Side-chain substitutions in an antibody Fv designed against a RelE/StbE family toxin

The target is a bacterial type II toxin-antitoxin system mRNA interferase toxin of the RelE/StbE family.

Target sequence: MEMLQLIDRKAQDILADPYRFKPLRKPLQNKRRVHVGGSFVLIYEINEKEKIVTLVDFDHHDNIYQI

Starting Fv, numbered sequentially along each chain: VH: QVQLVQSGAEVKKPGSSVKVSCKASGYTFTDYATHWVRQAPGQGLEWIGWIYLGYDMIEYNEKFKGKATITADESTNTAYMELSSLRSEDTAVYYCARGRGSRNLAYWGQGTLVTVSS VL: DIQMTQSPSTLSASVGDRVTITCRSSQSKGGWRIVGLPEWYQQKPGKAPKLLIYKASTLQSGVPARFSGSGSGTEFTLTISSLQPDDFATYYCFQGNLYTATFGQGTKVEVK

The two are predicted to dock like this:
């Protein structure tokens, strides 16, 4: 329940402006990283032509592959 | 080794309910999601919903809201899916699967045939 | 919920053929939306589905290199570069978002 509310808040922030959060460093500058709560990380890319935010990964930070 | 073992086949009458179990082993149950997927005879796969205790999160395909209820018991590493008000079109094989959140269903149970007939 | 359209529904092929299966998700209707990277599953009669590809193009462990996935935006493909006897099966695309997920309708790959 509490995590769902945090996910919802972060999702709404991204949908309102996908460029809101800073890109990662080169060579990953097409990706953006956002924390959800204290321990989860959301990685996404922006497809502006199709108006899609692509979820590259969303998991506990211990499970996120090399960021 | 990761393993998901489901309860046995069920034969049910219309209007009754059924509860299918999925016992997990070989991994930390709360670190992964358990998904439920059904397949009617000769048909494709339908995603029902999932439970992820690490998120304290349960979500359903809209089609199955009010029909399916997904629960889990951490003390026994077992997920459950209950179907209510069974109809003949609910006849299907029901699978559980382990995912990383809403994706990556790498490990599946053997399937549970639920047959609904009068 | 995401809507997925998979094509073709049935595909007749011979051993050695290059096989391509396409999956398309519904388009945004005036706003941003969040979707996951597509996945591909193989299923043989009487068996549970088997994960082949996740994150659009990453092969699951133990999956032969003749399988590949690609995609941009709302269109995704699974390719088998040289069909083998073990590859006659039904294939499903799969895509989720933060909350829910959807399978495509499936593509049955049959002996020609």
């Amino acid at each position: 329940m509490e995590m769902l509310q945090l996910i919802d808040r972060k999702a709404q922030d991204i949908l309102a402006d996908p460029y809101r959060f800073k890109p990662l460093r080169k060579p990953l500058q097409n990706k953006r990283r956002v924390h959800v709560g204290g321990s989860f990380v959301l990685i996404y890319e922006i497809n502006e032509k199709e108006k899609i935010v692509t979820l590259v990964d969303f998991d506990h930070h211990d499970n996120i592959y090399q960021i | 080794q990761v393993q998901l073992v489901q309860s046995g086949a069920e034969v049910k009458k219309p209007g009754s309910s059924v509860k299918v179990s999925c016992k997990a082993s070989g991994y930390t149950f709360t670190d992964y999601a358990t998904h439920w997927v059904r397949q009617a005879p000769g048909q494709g796969l339908e995603w029902i919903g999932w439970i992820y205790l690490g998120y304290d999160m349960i979500e359903y395909n809209e089609k199955f809201k009010g029909k399916a209820t997904i629960t889990a018991d951490e003390s026994t590493n077992t997920a459950y899916m209950e179907l209510s008000s069974l109809r003949s079109e609910d006849t299907a094989v029901y699978y559980c699967a382990r995912g990383r959140g809403s994706r990556n269903l790498a490990y599946w149970g053997q399937g549970t045939l639920v047959t609904v007939s009068s | 919920d995401i809507q997925m359209t998979q094509s073709p529904s049935t595909l007749s092929a011979s051993v050695g053929d290059r096989v391509t299966i396409t999956c398309r998700s519904s388009q945004s209707k005036g706003g941003w939306r969040i979707v996951g990277l597509p996945e591909w599953y193989q299923q043989k009669p009487g068996k549970a589905p088997k994960l082949l590809i996740y994150k659009a193009s990453t092969l699951q462990s133990g999956v032969p290199a003749r399988f590949s996935g690609s995609g941009s935006g709302t269109e995704f493909t699974l390719t088998i570069s040289s069909l083998q006897p073990d590859d006659f099966a039904t294939y499903y695309c799969f895509q989720g978002n933060l909350y829910t997920a959807t399978f495509g309708q499936g593509t049955k790959v049959e002996v020609k």

Every structure here is computed, and every binding outcome is inferred from those structures rather than measured.

The first mutant carries heavy Asp56→Gly, and with this substitution the binder is predicted to track the starting design closely. The aspartate, in CDR-H2, hydrogen bonds to the backbone of target Met1, whereas glycine makes no lasting contact. Bonds to a chain terminus, which is often mobile, probably contribute little. The starting design is retained.

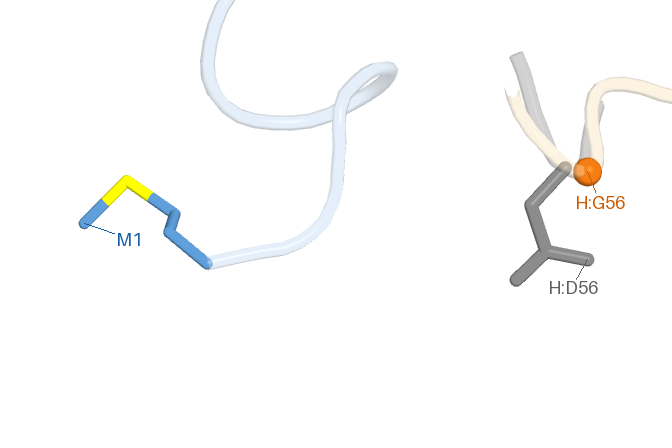
Heavy Asp56→Gly beside target Met1, with the old side chain in gray, the new in orange and target residues in blue. Throughout, dashed lines are the polar contacts of just the one model drawn; the text goes by what most predictions agree on, which may be fewer bonds.

For this binder, light Tyr99→Leu is modelled as binding-neutral. The CDR-L3 tyrosine rests against target Leu4, Ile7 and Asp8 and hydrogen bonds to Asp8. Leucine keeps only the Ile7 contact, while neighboring light Leu98 gains one with target Ala11. The ring and its hydrogen bond appear dispensable, and the design stays as it was.

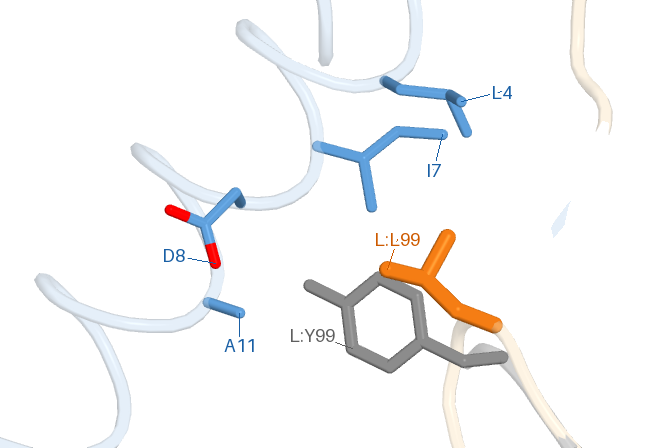
Light Tyr99→Leu with target Leu4, Ile7, Asp8 and Ala11.

If the binder undergoes light Val35→Leu/Tyr99→Leu, its complex with the target is predicted to form more readily. Light residue 35, in CDR-L1, pairs its backbone with a target strand at Val53 and Leu55. Leucine preserves this pairing and also reaches target Ile52, while light Leu99 meets target Leu4 and Ile7. Elsewhere, heavy Tyr52 and Met57 settle against target Phe40, and the tyrosine bonds to target Asp59. Since Tyr99→Leu alone is neutral, the gain probably stems from the longer nonpolar side chain at 35. Both substitutions enter the best design so far.

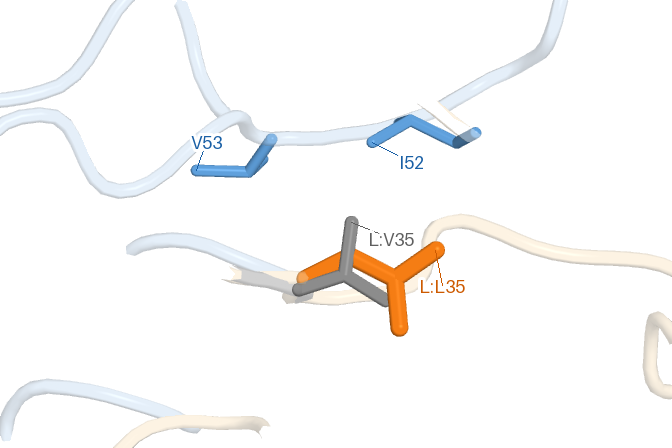
Light Val35→Leu with target Ile52 and Val53.

As long as heavy Asp56→Ala is included, the binder is expected to stay level with the best design so far. Alanine, like glycine, loses the backbone bond to target Met1, and light Leu37 also lets go of target Leu55 and Val56. The terminal contact again seems unimportant, and the substitution is not adopted.

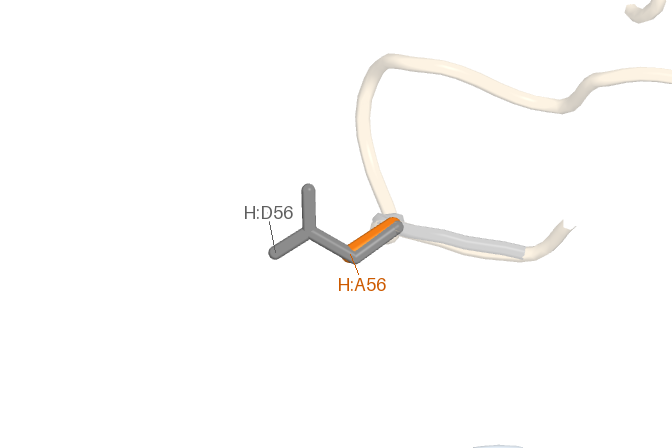
Heavy Asp56→Ala, with no target residue near enough to draw.

For this binder, heavy Tyr55→His/light Leu37→Arg is predicted to hinder binding severely. In CDR-H2, histidine keeps the tyrosine's contact with target Phe40 but exchanges His60 for Phe58 and Asp59. In CDR-L1, arginine still touches target Val56 but loses Thr54 and the backbone bond to Leu55. Despite some new contacts elsewhere, heavy Tyr52 and Met57 both leave target Phe40. Each substitution makes a packing residue more polar, so either could be responsible, and both are discarded.

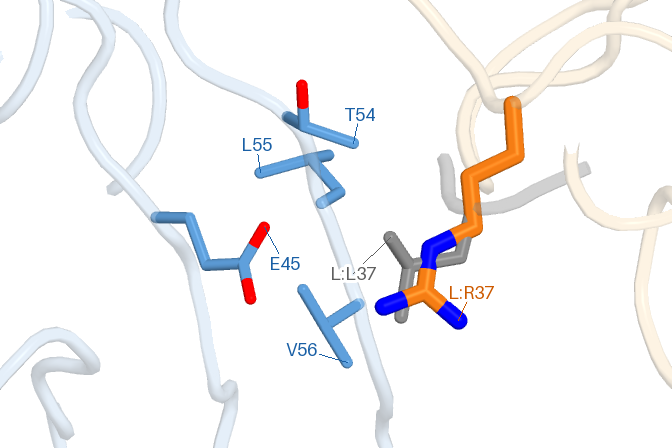
Light Leu37→Arg with target Glu45, Thr54, Leu55 and Val56.

If the binder undergoes heavy Gly101→Leu, the modelled complex forms more readily. Glycine at this CDR-H3 position only grazes target Asp59, whereas leucine lies against target Phe40 and Phe58. Heavy Tyr55 also gains contacts with target Met3 and Ser39. Covering aromatic surface with a nonpolar side chain plausibly outweighs the hydrogen bonds lost by heavy Tyr52 and light Leu37. This mutant becomes the best design so far.

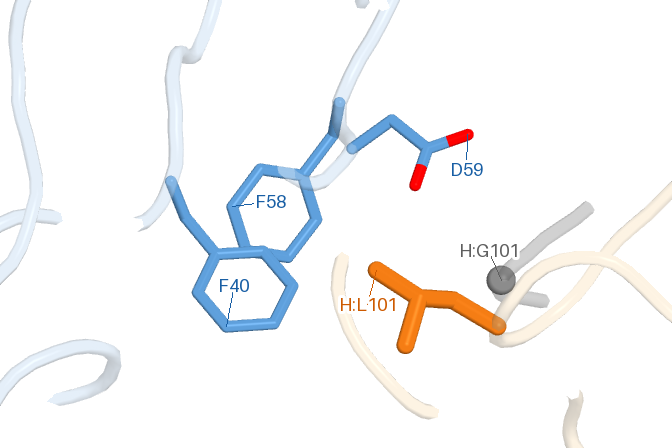
Heavy Gly101→Leu with target Phe40, Phe58 and Asp59.

With light Leu37→Met included, the binder is predicted to match the best design so far. Leucine touches target Thr54 and Val56, and methionine only Val56. Another nonpolar side chain of similar size apparently serves equally well on this strand, and leucine stays.

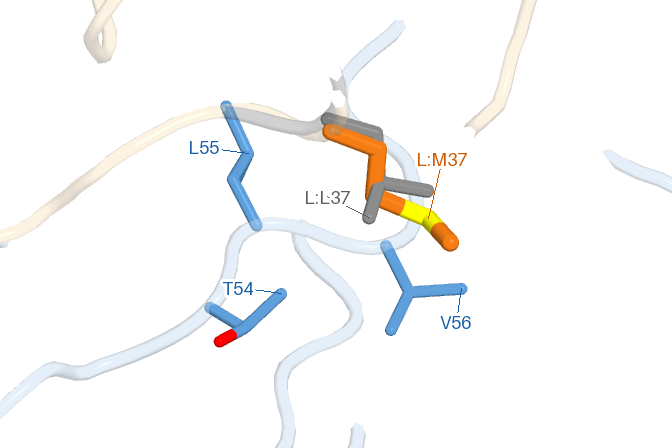
Light Leu37→Met with target Thr54, Leu55 and Val56.

For this binder, light Leu35→Ser/Leu99→Ile hinders predicted binding. Serine maintains the backbone bonds to target Val53 and Leu55 but gives up the packing against Ile52, and light Leu37 loses target Val56. Isoleucine at 99 meets the same target residues as leucine, Leu4 and Ile7. The contacts thus point toward the serine, although this mutant alone cannot separate the two. Neither is kept.

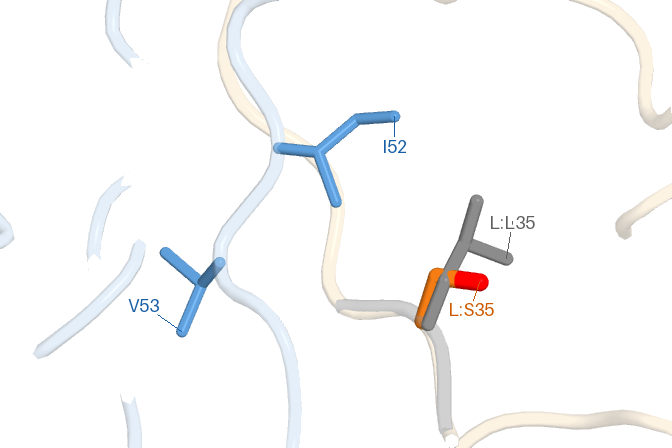
Light Leu35→Ser with target Ile52 and Val53.

If the binder undergoes light Leu99→Ile alone, its complex is expected to form as readily as before. Either isomer lies against Leu4 and Ile7 on the target helix. This assigns the preceding loss mainly to light Ser35 and suggests that the side chain there matters in addition to the backbone pairing. Light Leu99 remains.

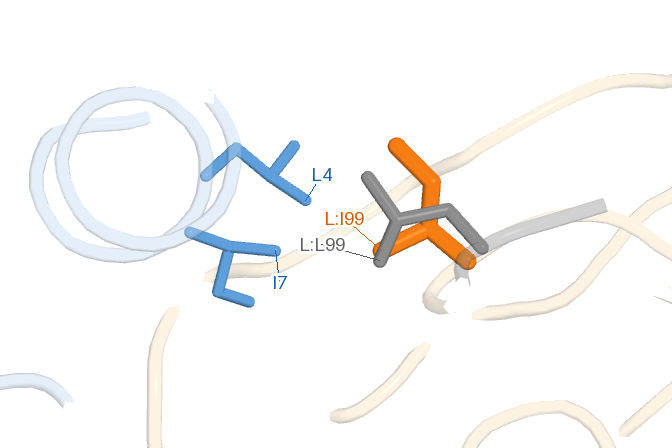
Light Leu99→Ile with target Leu4 and Ile7.

As long as light Arg33→Trp/Leu98→Val is included, the binder is computed to track the best design so far closely. Tryptophan preserves the CDR-L1 backbone bonds to target Lys51 and Val53 and adds contact with Ile52. In CDR-L3, the shorter valine retains target Phe58 but no longer reaches Ile7, Ala11, Leu42 or Leu55. A gain may offset a loss, or both may matter little. The pair is set aside.

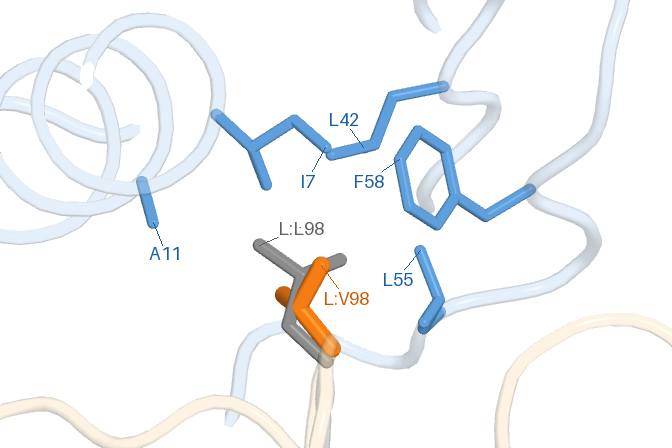
Light Leu98→Val with target Ile7, Ala11, Leu42, Leu55 and Phe58.

Heavy Arg103→His is predicted to be binding-neutral for this binder. The CDR-H3 arginine forms a salt bridge with target Asp57 and a hydrogen bond to the backbone of Phe58, while histidine only brushes those residues. The charge pair may earn little beyond the cost of shedding water. Arginine is retained.

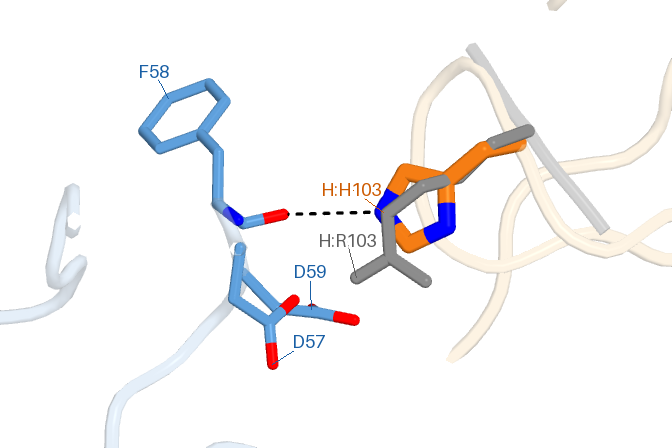
Heavy Arg103→His with target Asp57, Phe58 and Asp59.

If the binder undergoes heavy Arg100→Pro/light Ile34→Asn, its complex is predicted to form less readily. Proline removes a CDR-H3 salt bridge with target Asp59 and a hydrogen bond to the backbone of Asn63. In CDR-L1, isoleucine sits among target Ala11, Leu15 and Val53, whereas asparagine touches only Leu55. An amide suits such nonpolar surroundings poorly, but the lost charge or proline's rigidity could also account for the result. Neither is carried forward.

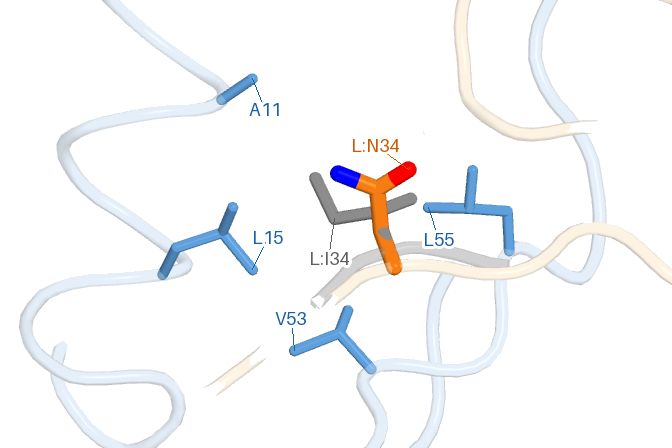
Light Ile34→Asn with target Ala11, Leu15, Val53 and Leu55.

With light Leu35→Asn/Leu37→Lys included, the binder is expected to underperform the best design so far. Asparagine still touches target Ile52 and keeps the backbone pairing, and lysine still touches target Thr54 and Val56, so the contacts do not explain the decline. Polar groups may be costlier to bury against this strand, at either position. Both leucines stay.

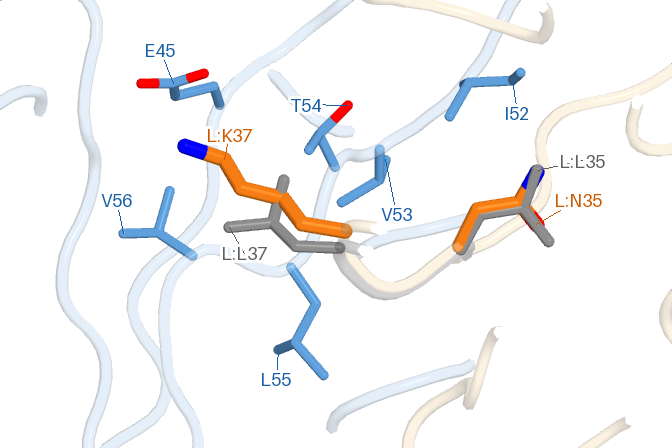
Light Leu35→Asn/Leu37→Lys with target Glu45 and Ile52 through Val56.

For this binder, light Arg33→Ile leaves modelled binding essentially unchanged. Like tryptophan, isoleucine keeps the backbone bonds to target Lys51 and Val53 and adds packing against Ile52. Tolerance of such different side chains suggests that this position works mainly through its backbone. The substitution is not taken up.

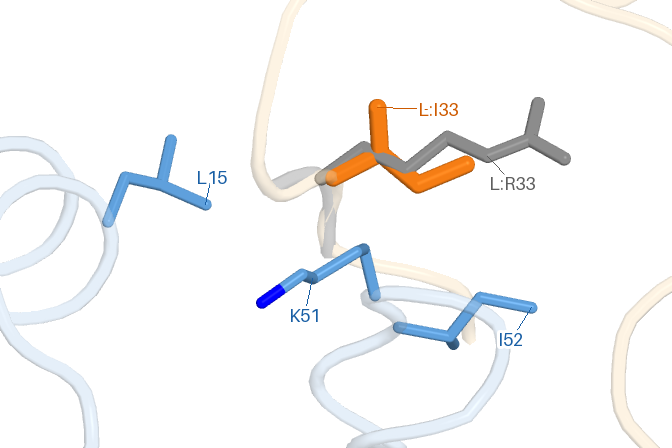
Light Arg33→Ile with target Leu15, Lys51 and Ile52.

If the binder undergoes heavy Leu101→Pro/light Leu99→Tyr, its complex is predicted to form about as readily. Proline loses target Phe40 but holds Phe58, and tyrosine keeps target Ile7 while trading Leu4 for a hydrogen bond to Asp8. Heavy Tyr55 loses contacts as heavy Asp31, Tyr32 and Tyr52 gain them. Nonpolar cover of target Phe58 may suffice at heavy 101, though compensation is also possible. The best design so far is unchanged.

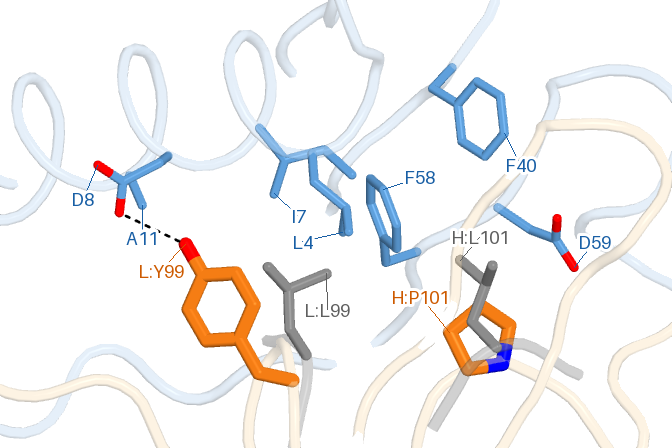
Heavy Leu101→Pro/light Leu99→Tyr with target residues including Leu4, Ile7, Asp8, Phe40 and Phe58.

As long as light Leu98→Ile is included, the binder is expected to keep pace with the best design so far. Isoleucine loses target Ala11 but still meets Ile7, Leu42, Leu55 and Phe58. This hydrophobic patch seems indifferent to where the side chain branches, and leucine is kept.

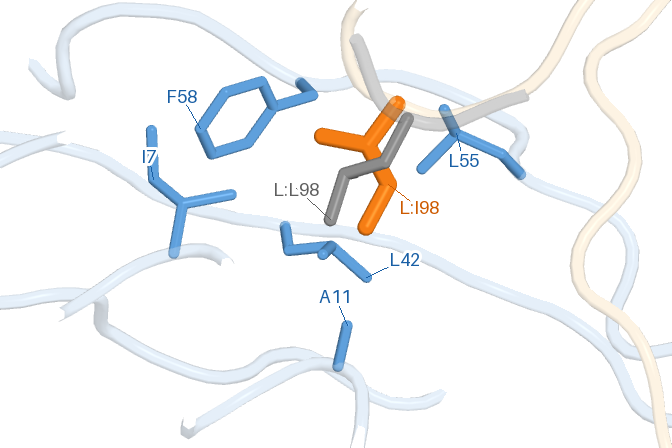
Light Leu98→Ile with target Ile7, Ala11, Leu42, Leu55 and Phe58.

For this binder, light Gly36→Leu is computed to be binding-neutral. The CDR-L1 glycine scarcely reaches target Leu55. Leucine packs against it, but light Leu98 withdraws from target Leu42 and Leu55, so the added bulk may merely redistribute packing. Glycine remains.

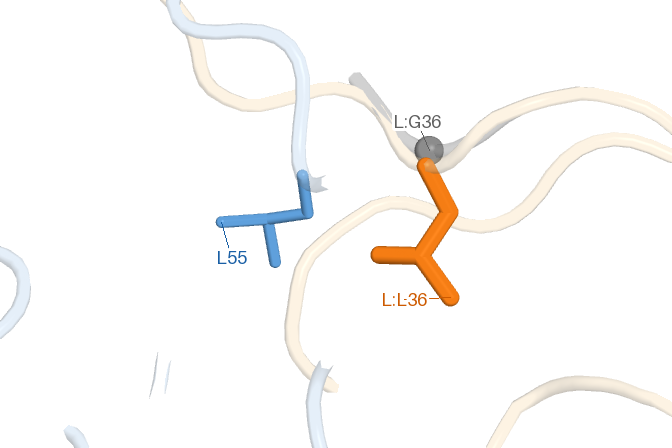
Light Gly36→Leu with target Leu55.

If the binder undergoes light Ile34→Phe, its complex is predicted to form more readily. Phenylalanine keeps the contacts with target Ala11, Leu15 and Val53 and extends to Ile14 and Leu55. Neighboring light Arg33 gains contacts with target Glu50 and Ile52, while light Leu37 and Leu98 each lose some packing. The larger ring probably fills the nonpolar space between the target's helix and strand more completely, and it is adopted.

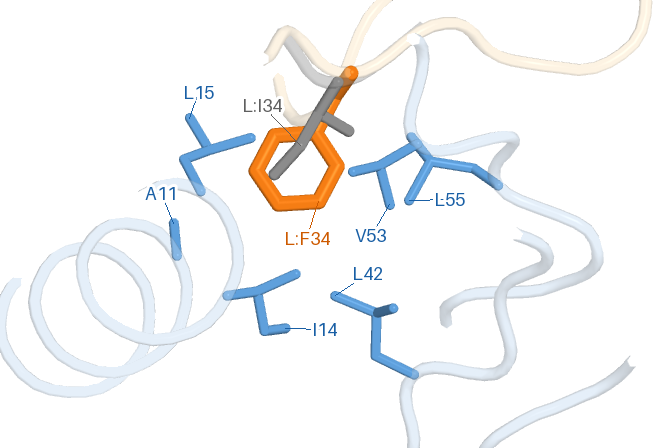
Light Ile34→Phe with target Ala11, Ile14, Leu15, Leu42, Val53 and Leu55.

The best design overall combines heavy Gly101→Leu with light Ile34→Phe/Val35→Leu/Tyr99→Leu. It is predicted to bind far better than the starting design, and its interface is modelled with confidence.

Final sequence: VH: QVQLVQSGAEVKKPGSSVKVSCKASGYTFTDYATHWVRQAPGQGLEWIGWIYLGYDMIEYNEKFKGKATITADESTNTAYMELSSLRSEDTAVYYCARGRLSRNLAYWGQGTLVTVSS VL: DIQMTQSPSTLSASVGDRVTITCRSSQSKGGWRFLGLPEWYQQKPGKAPKLLIYKASTLQSGVPARFSGSGSGTEFTLTISSLQPDDFATYYCFQGNLLTATFGQGTKVEVK

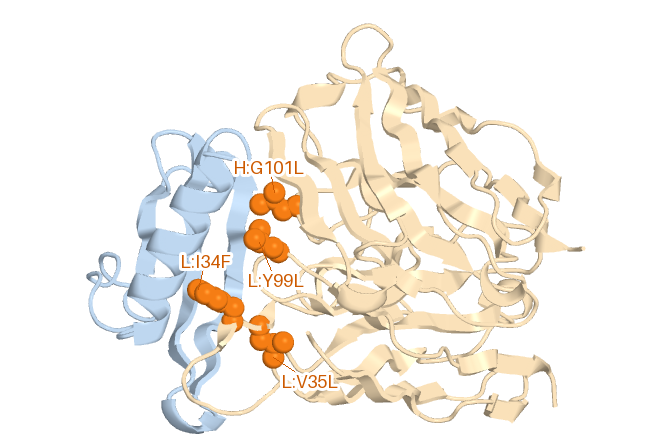
The final complex, with the target in pale blue, the binder in pale orange and side chains that differ from the start as orange spheres.

The predictions favor a binder that pairs the backbone of light 33 and 35 with the target strand from Lys51 to Leu55 and covers the nearby hydrophobic surface. They prefer a large nonpolar ring at light 34, leucine at light 35 against target Ile52, and a nonpolar residue at heavy 101 against target Phe58. Light Trp32 and heavy Met57 also make broad contacts, though neither is varied, and heavy Tyr52 and Tyr55 help cover target Phe40.

Heavy 56 and 103 and light 33 and 99 appear permissive, while light 37 and 98 accept similar nonpolar residues. Added contact at light 33 or 36 brings no predicted gain. The predictions argue against a small polar residue at light 35. With less certainty, because these substitutions occur only in pairs, they also disfavor asparagine at light 34, positive charge at light 37, histidine at heavy 55 and proline at heavy 100.